Interviewer: The target is a glyoxalase from Rhizobium: MSGDPDRIEVLPVLPSLDIAETLAFYRDQLGFAKIVHQTPDYLILRRGEMELHFWLTDDRSLPEKTSVYLRGGGIAALHAEYRTKGVSRLSDMEVRPWNMEEFYIHDPHGNLLRFGRIPQP

The starting minibinder is: MSLRERIERLLRVIFRNLDLLDELLEEEAQKPLDFMDRQDLVMAEFYLEEVLEEIAWYRENAPLTPENARLFAEADRRARAALAEARRIRRAQ

This is the structural model for those sequences.
């Protein structure tokens, strides 16, 4: 990470039912190719400025009730890439009633990744 | 862009969003809500609360043509109805 060393970041920590399965999905389908940390029960992945943490749990309900919102104008290019790659459980990109243009992905365990930007005129 | 043109663009955006909300609320009223559905309703309520404050500001402070004043009044009515409906749907779950 570059820039101001005093800058505070907020980084999502998501539940995973299987660290190896999570790694395969996020690295191979979503392009989080930088493995920052990996143990049998914890995983840290990066793609550009996006960093996600994952912790191992056996509670199947937790991923189904967990989400992260990724915001930025670059999500349009990202959606086009994901569509071309045939990413699993990828939605269409649509304008939503709360004045955001969004798409979403569910990971293999049910974590909801929402991607949004302010709609272009 | 003139103030009038900015107001007219704002109204077009508001009515587009209200139309999308009508569709969303109709769909959500007819099924059990999952996690994403509940998030969508929370976001809808947040937007509606914000847009109602914005509508109130323009109705009180902006130099509105008679047509634009009527449109803001209609937007207010629709937004209030949508907010009540969104709250009803969430509470029924």
């Amino acid at each position: 990470m570059s820039g101001d060393p005093d800058r505070i970041e907020v980084l999502p920590v998501l539940p995973s039912l299987d660290i190896a399965e999570t790694l395969a999905f996020y690295r191979d389908q979503l392009g989080f190719a930088k493995i920052v940390h990996q143990t049998p029960d914890y995983l840290i992945l990066r793609r550009g400025e996006m960093e996600l943490h994952f912790w191992l749990t056996d509670d199947r309900s937790l991923p189904e009730k967990t989400s992260v919102y990724l915001r930025g104008g670059g999500i349009a290019a990202l959606h086009a890439e994901y569509r071309t790659k045939g990413v699993s459980r990828l939605s269409d990109m649509e304008v939503r009633p709360w004045n955001m243009e969004e798409f979403y992905i569910h990971d293999p365990h049910g974590n909801l990744l929402r991607f949004g930007r302010i709609p272009q005129p | 862009m003139s103030l009038r043109e900015r107001i007219e663009r704002l109204l077009r955006v508001i009515f587009r969003n209200l139309d999308l909300l009508d569709e969303l609320l109709e769909e959500e009223a007819q099924k059990p809500l999952d996690f994403m559905d509940r998030q969508d309703l929370v976001m809808a309520e947040f937007y509606l609360e914000e847009v109602l404050e914005e509508i109130a500001w323009y109705r009180e402070n902006a130099p509105l043509t008679p047509e634009n004043a009527r449109l803001f009044a209609e937007a207010d009515r629709r937004a209030r109805a949508a907010l009540a409906e969104a709250r009803r749907i969430r509470r029924a779950q």

Designer: All structures and binding outcomes here are computed, not measured.

Interviewer: Take L21V/M36W/Q39V. In binder helix 1, Leu21 touches target Pro97; in helix 2, Met36 touches target Tyr104 and Leu112, and Gln39 hydrogen-bonds to target Ser67 and Arg114. Does this variant outperform the start?

Designer: No, it is predicted to underperform badly. Val21 keeps its contact, Trp36 shifts from target Tyr104 toward Lys65 through Ser67, and Val39 loses both hydrogen bonds, probably part of the cost.

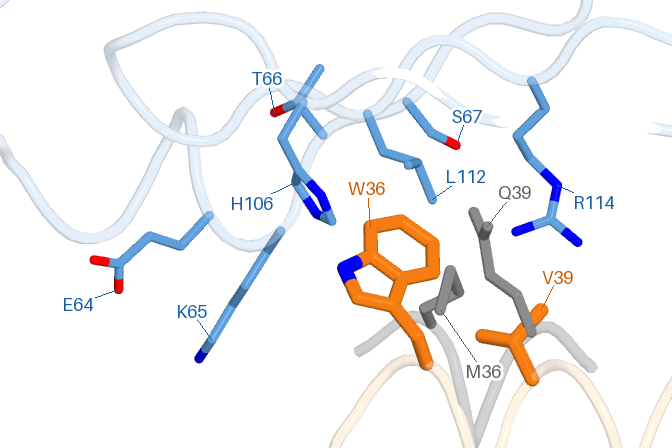
M36W/Q39V near target Ser67, Leu112 and Arg114, with old side chains gray, new ones orange and target residues blue. Here and below, any dashes link polar atoms that lie close in one sampled model; the description keeps to bonds found in a majority of the models.

Interviewer: L21W/Q39D/D40I also replaces helix 2's Asp40, which touches target Trp98 and forms salt bridges with Arg96 and Arg114. Does it hurt or help?

Designer: It hurts predicted binding greatly. No reliable pose emerges, so blaming lost salt bridges is only a guess.

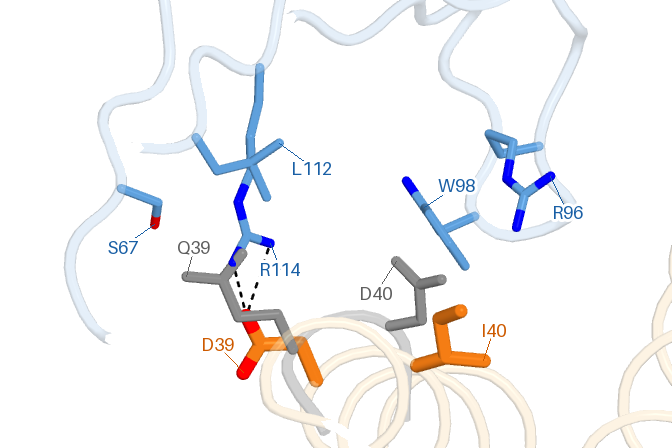
Q39D/D40I with target Ser67, Arg96 and Arg114.

Interviewer: M43Q changes a helix 2 methionine resting on target Trp98. Claim: binding stays about equal. True or false?

Designer: True, as modelled. Gln43 still meets that ring, suggesting either flexible side chain can supply the contact.

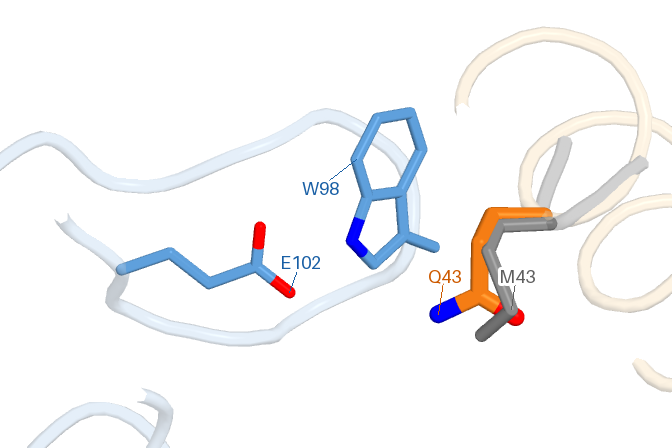
M43Q beside target Trp98.

Interviewer: Does Q39V alone, replacing the partner of target Ser67 and Arg114, improve binding?

Designer: No, predicted binding declines. Valine only grazes the arginine and its side chain cannot hydrogen-bond, which likely explains the loss.

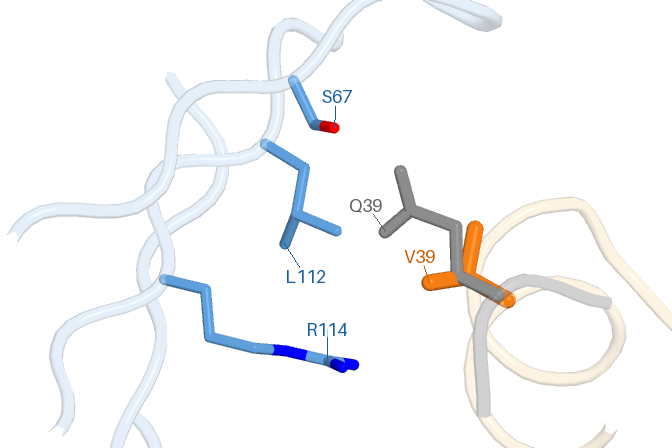
Q39V near target Ser67 and Arg114.

Interviewer: Is M43F, at the methionine against target Trp98, an upgrade?

Designer: Yes, a predicted upgrade, and it becomes the best design so far. Phe43 keeps target Trp98 and adds Tyr69 and Arg114, so its broad ring probably fills the space better.

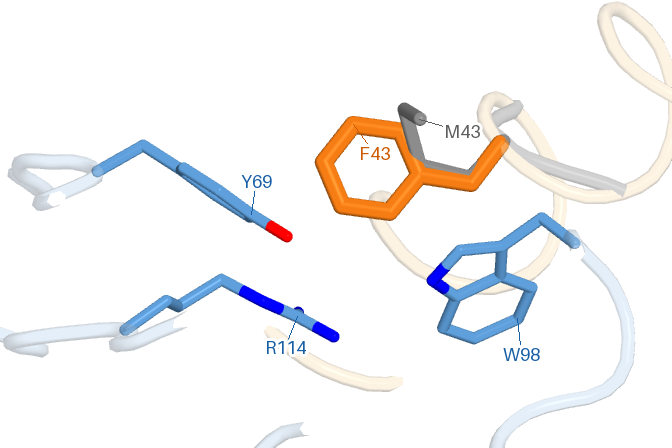
M43F among target Tyr69, Trp98 and Arg114.

Interviewer: Helix 2's Phe35 lies against target Glu64 through Ser67 and Leu112, and Met36 against target Tyr104 and Leu112. Does F35N/M36Y outperform the best design so far?

Designer: No, it underperforms in the prediction. Asn35 hydrogen-bonds to target His106 and nearby backbone, and Tyr36 to target Arg96, but binder Gln39 loses its bond to target Arg114. The new bonds may not repay that and the lost ring.

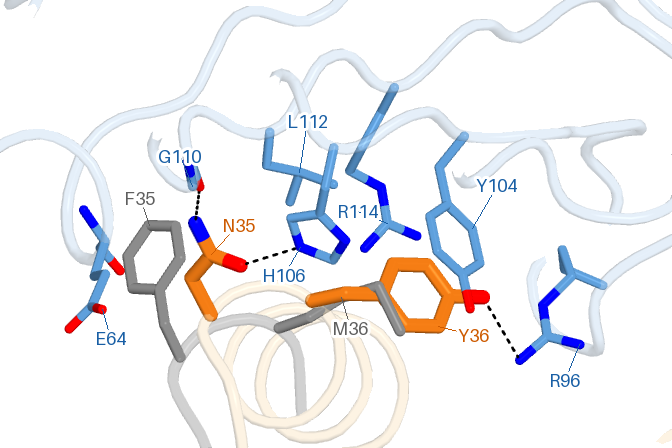
F35N/M36Y near target Glu64, Arg96 and His106.

Interviewer: N17S/E23R/D34N changes helix 1's Asn17, touching target Pro97, plus Glu23 in that helix and Asp34 in a loop, both without steady contacts. Does it hurt or help?

Designer: It helps predicted binding, and all three edits carry forward. Ser17 hydrogen-bonds to the proline's backbone, while binder Leu20 gains target Val95 and binder Tyr47 gains the proline. Arg23 and Asn34 stay unengaged, making serine a plausible but unproven cause.

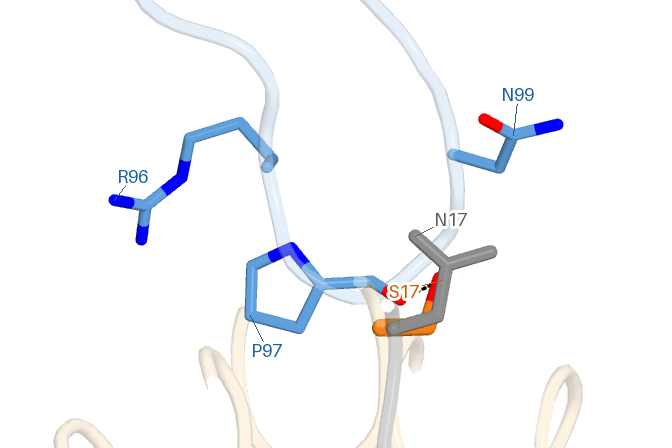
N17S beside target Pro97 and Asn99.

Interviewer: L20R/D40S replaces helix 1's leucine on target Val95 and Pro97, and the aspartate bridging target Arg96 and Arg114. True or false: binding is about equal?

Designer: False; it is predicted to bind far worse. Arg20 keeps both contacts, but Ser40 retains only target Trp98. The missing salt bridges are the likeliest cause.

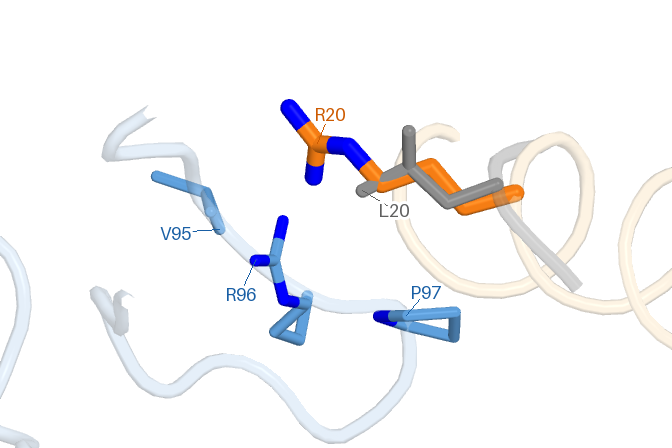
L20R near target Val95 and Pro97.

Interviewer: Helix 1's Arg16 hydrogen-bonds to target Asn99. In helix 2, Phe35 covers target Lys65 through Ser67 and Leu112, and Tyr47 covers target Pro97 through Asn99. Does R16E/F35K/Y47H improve binding?

Designer: No, computed binding declines sharply. Glu16 disengages, while Lys35 and His47 bond to target backbone, apparently too little to offset the contacts given up.

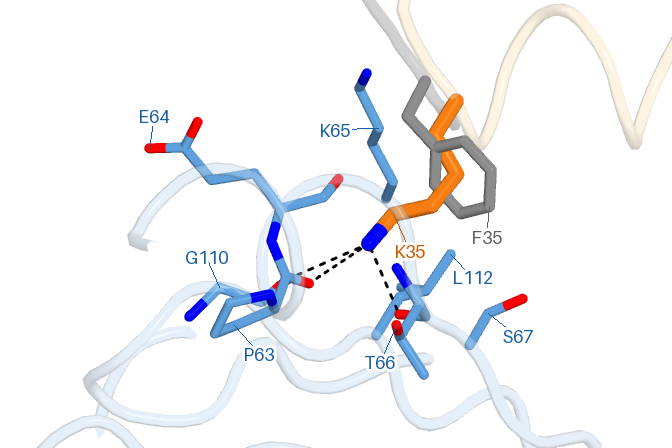
F35K along target Pro63 through Ser67.

Interviewer: S17N/F43H changes the serine bonded to target Pro97 and the phenylalanine currently against target Trp98 and Arg114. Is it an upgrade?

Designer: No, a large predicted downgrade. Asn17 touches the proline without the bond, and His43 keeps only the tryptophan. Both losses may contribute.

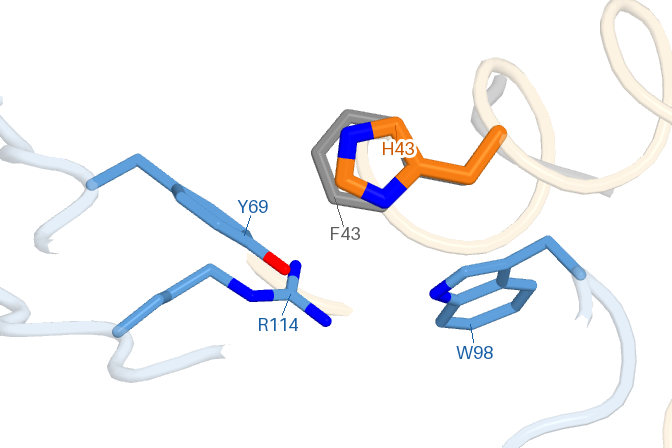
F43H among target Tyr69, Trp98 and Arg114.

Interviewer: R16M/F43L replaces that same phenylalanine and the arginine bonded to target Asn99. Does it outperform the best design so far?

Designer: No, it is expected to underperform. Met16 finds no lasting partner, and Leu43 meets only target Trp98, suggesting hydrophobicity alone cannot replace these contacts.

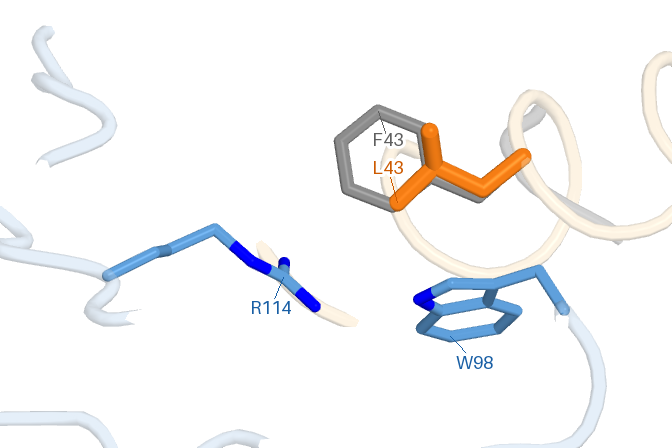
F43L beside target Trp98 and Arg114.

Interviewer: R16Y/A44I swaps the partner of target Asn99 and a helix 2 alanine grazing target Trp98. Does it hurt or help?

Designer: It hurts, as modelled. Ile44 meets the tryptophan and Tyr16 meets target Val95, which binder Leu20 loses. That exchange and the missing hydrogen bond may outweigh the added packing.

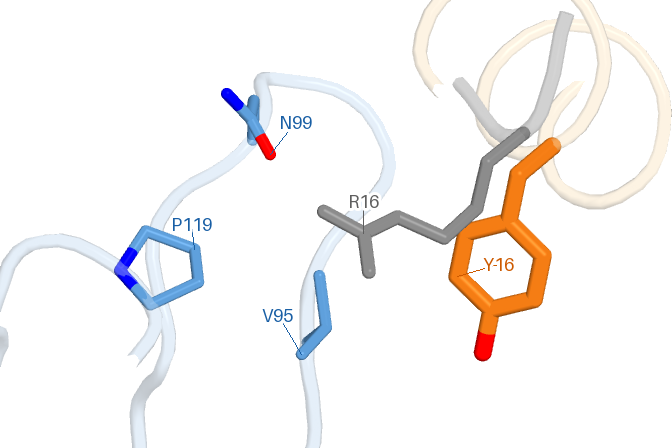
R16Y near target Val95 and Asn99.

Interviewer: A44S/Y47Q changes that alanine and the tyrosine over target Pro97 through Asn99. Claim: binding is about equal.

Designer: False; predicted binding is worse. Ser44 only brushes the target and Gln47 holds just target Trp98, probably covering this loop less well than a ring.

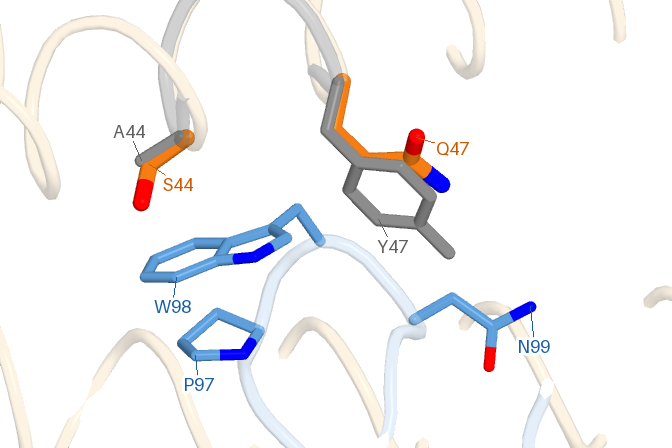
A44S/Y47Q beside target Pro97, Trp98 and Asn99.

Interviewer: Helix 1's Arg9 grazes target Pro121, binder Phe35 covers target Lys65 through Ser67 and Leu112, and binder Phe43 meets target Trp98 and Arg114. Does R9K/F35Y/F43V improve binding?

Designer: No, modelled binding declines. Lys9 has no stable contact, Tyr35 bonds to target Lys65's backbone and Ser67 but leaves Leu112, and Val43 loses target Arg114. Reduced packing may be responsible.

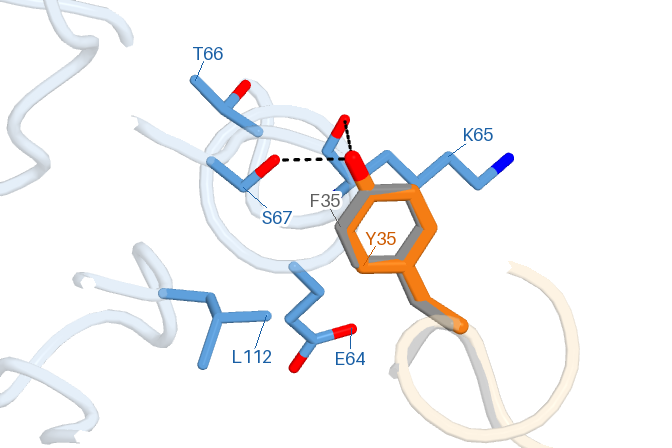
F35Y near target Lys65, Ser67 and Leu112.

Interviewer: L21M/L24F replaces two helix 1 leucines resting on target Pro97. Is it an upgrade?

Designer: Yes, a predicted upgrade, and both edits carry forward. Both residues keep the proline, and Phe24 adds target Trp98. Fuller coverage of the loop plausibly helps, even though binder Ser17 loses its hydrogen bond.

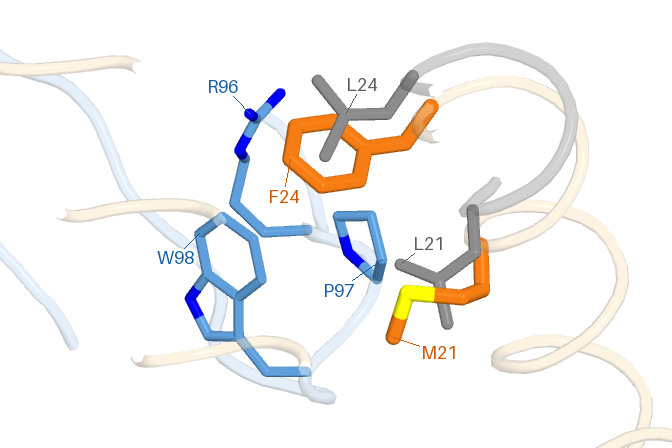
L21M/L24F beside target Pro97 and Trp98.

Interviewer: F24A/F35Y changes that new ring on target Pro97 and Trp98, and the one along target Lys65 through Ser67. Does it outperform the best design so far?

Designer: No, it is predicted to underperform. Tyr35 gains target Leu112 and a bond to Ser67, but Ala24 scarcely reaches the proline, so uncovering the loop probably costs more.

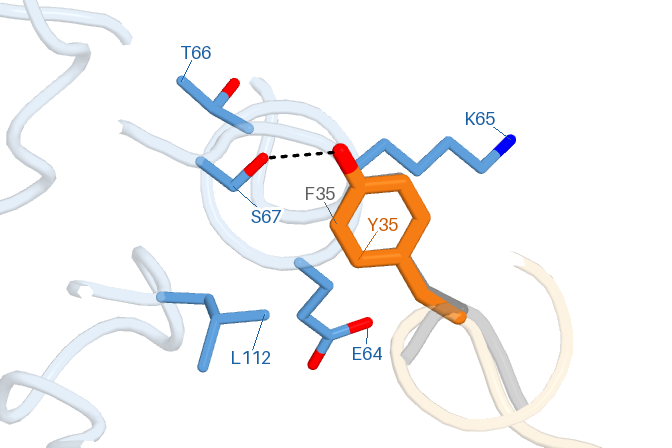
F35Y with target Ser67 and Leu112.

Interviewer: Does D40A, at the aspartate touching target Arg96, Trp98 and Arg114, hurt or help?

Designer: It hurts predicted binding greatly. Ala40 keeps the tryptophan but loses both salt bridges. With other contacts unchanged, this strongly suggests the charge pairing matters.

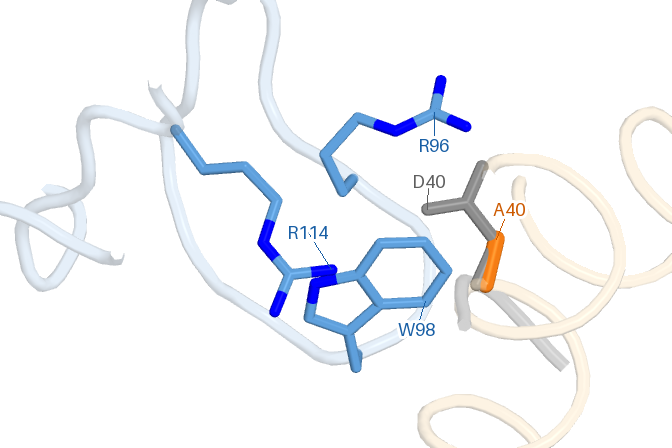
D40A among target Arg96, Trp98 and Arg114.

Interviewer: M36V/F43V replaces the methionine on target Tyr104 and Leu112, and the phenylalanine on target Tyr69, Trp98 and Arg114. True or false: binding is about equal?

Designer: False; computed binding is far worse. Val36 keeps only target Leu112 and Val43 only target Trp98. Valine seems too short to span either site, though neither edit is isolated.

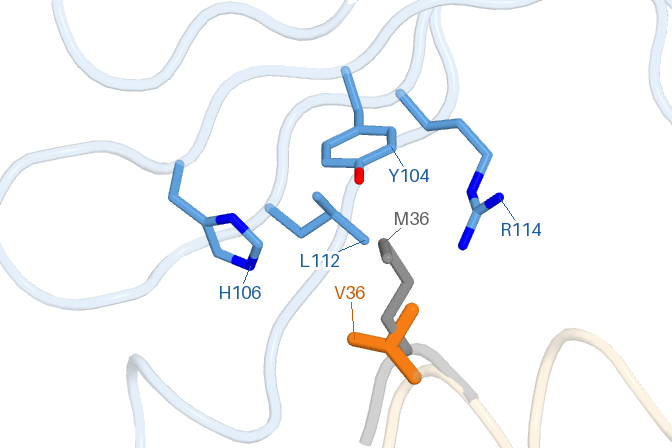
M36V near target Tyr104 and Leu112.

Interviewer: Which design is best overall?

Designer: The one carrying N17S/L21M/E23R/L24F/D34N/M43F, predicted to bind far better than the start: MSLRERIERLLRVIFRSLDLMDRFLEEEAQKPLNFMDRQDLVFAEFYLEEVLEEIAWYRENAPLTPENARLFAEADRRARAALAEARRIRRAQ

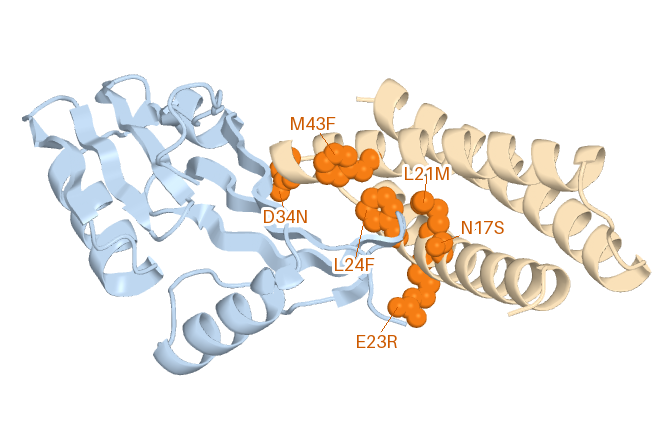
The final complex, with the target pale blue, the binder pale orange and side chains that differ from the start as orange spheres.

Interviewer: What does this target want from a binder?

Designer: The predictions favor a polar center surrounded by packing. Single edits give the clearest evidence: binder Asp40 pairs with target Arg96 and Arg114, binder Gln39 hydrogen-bonds to target Ser67 and Arg114, and binder Phe43 sets a ring against target Tyr69, Trp98 and Arg114.

Less certainly, combined edits favor covering the target's Pro97 and Trp98 loop with the binder's hydrophobic or aromatic Leu20, Met21, Phe24 and Tyr47. They also favor binder Phe35 along target Lys65 through Ser67, the flexible binder Met36 on target Tyr104 and Leu112, and binder Arg16 bonded to target Asn99.

The predictions argue against removing the binder's negative charge at 40, losing its hydrogen bonds at 39, or shrinking its packing side chains, even in exchange for new hydrogen bonds.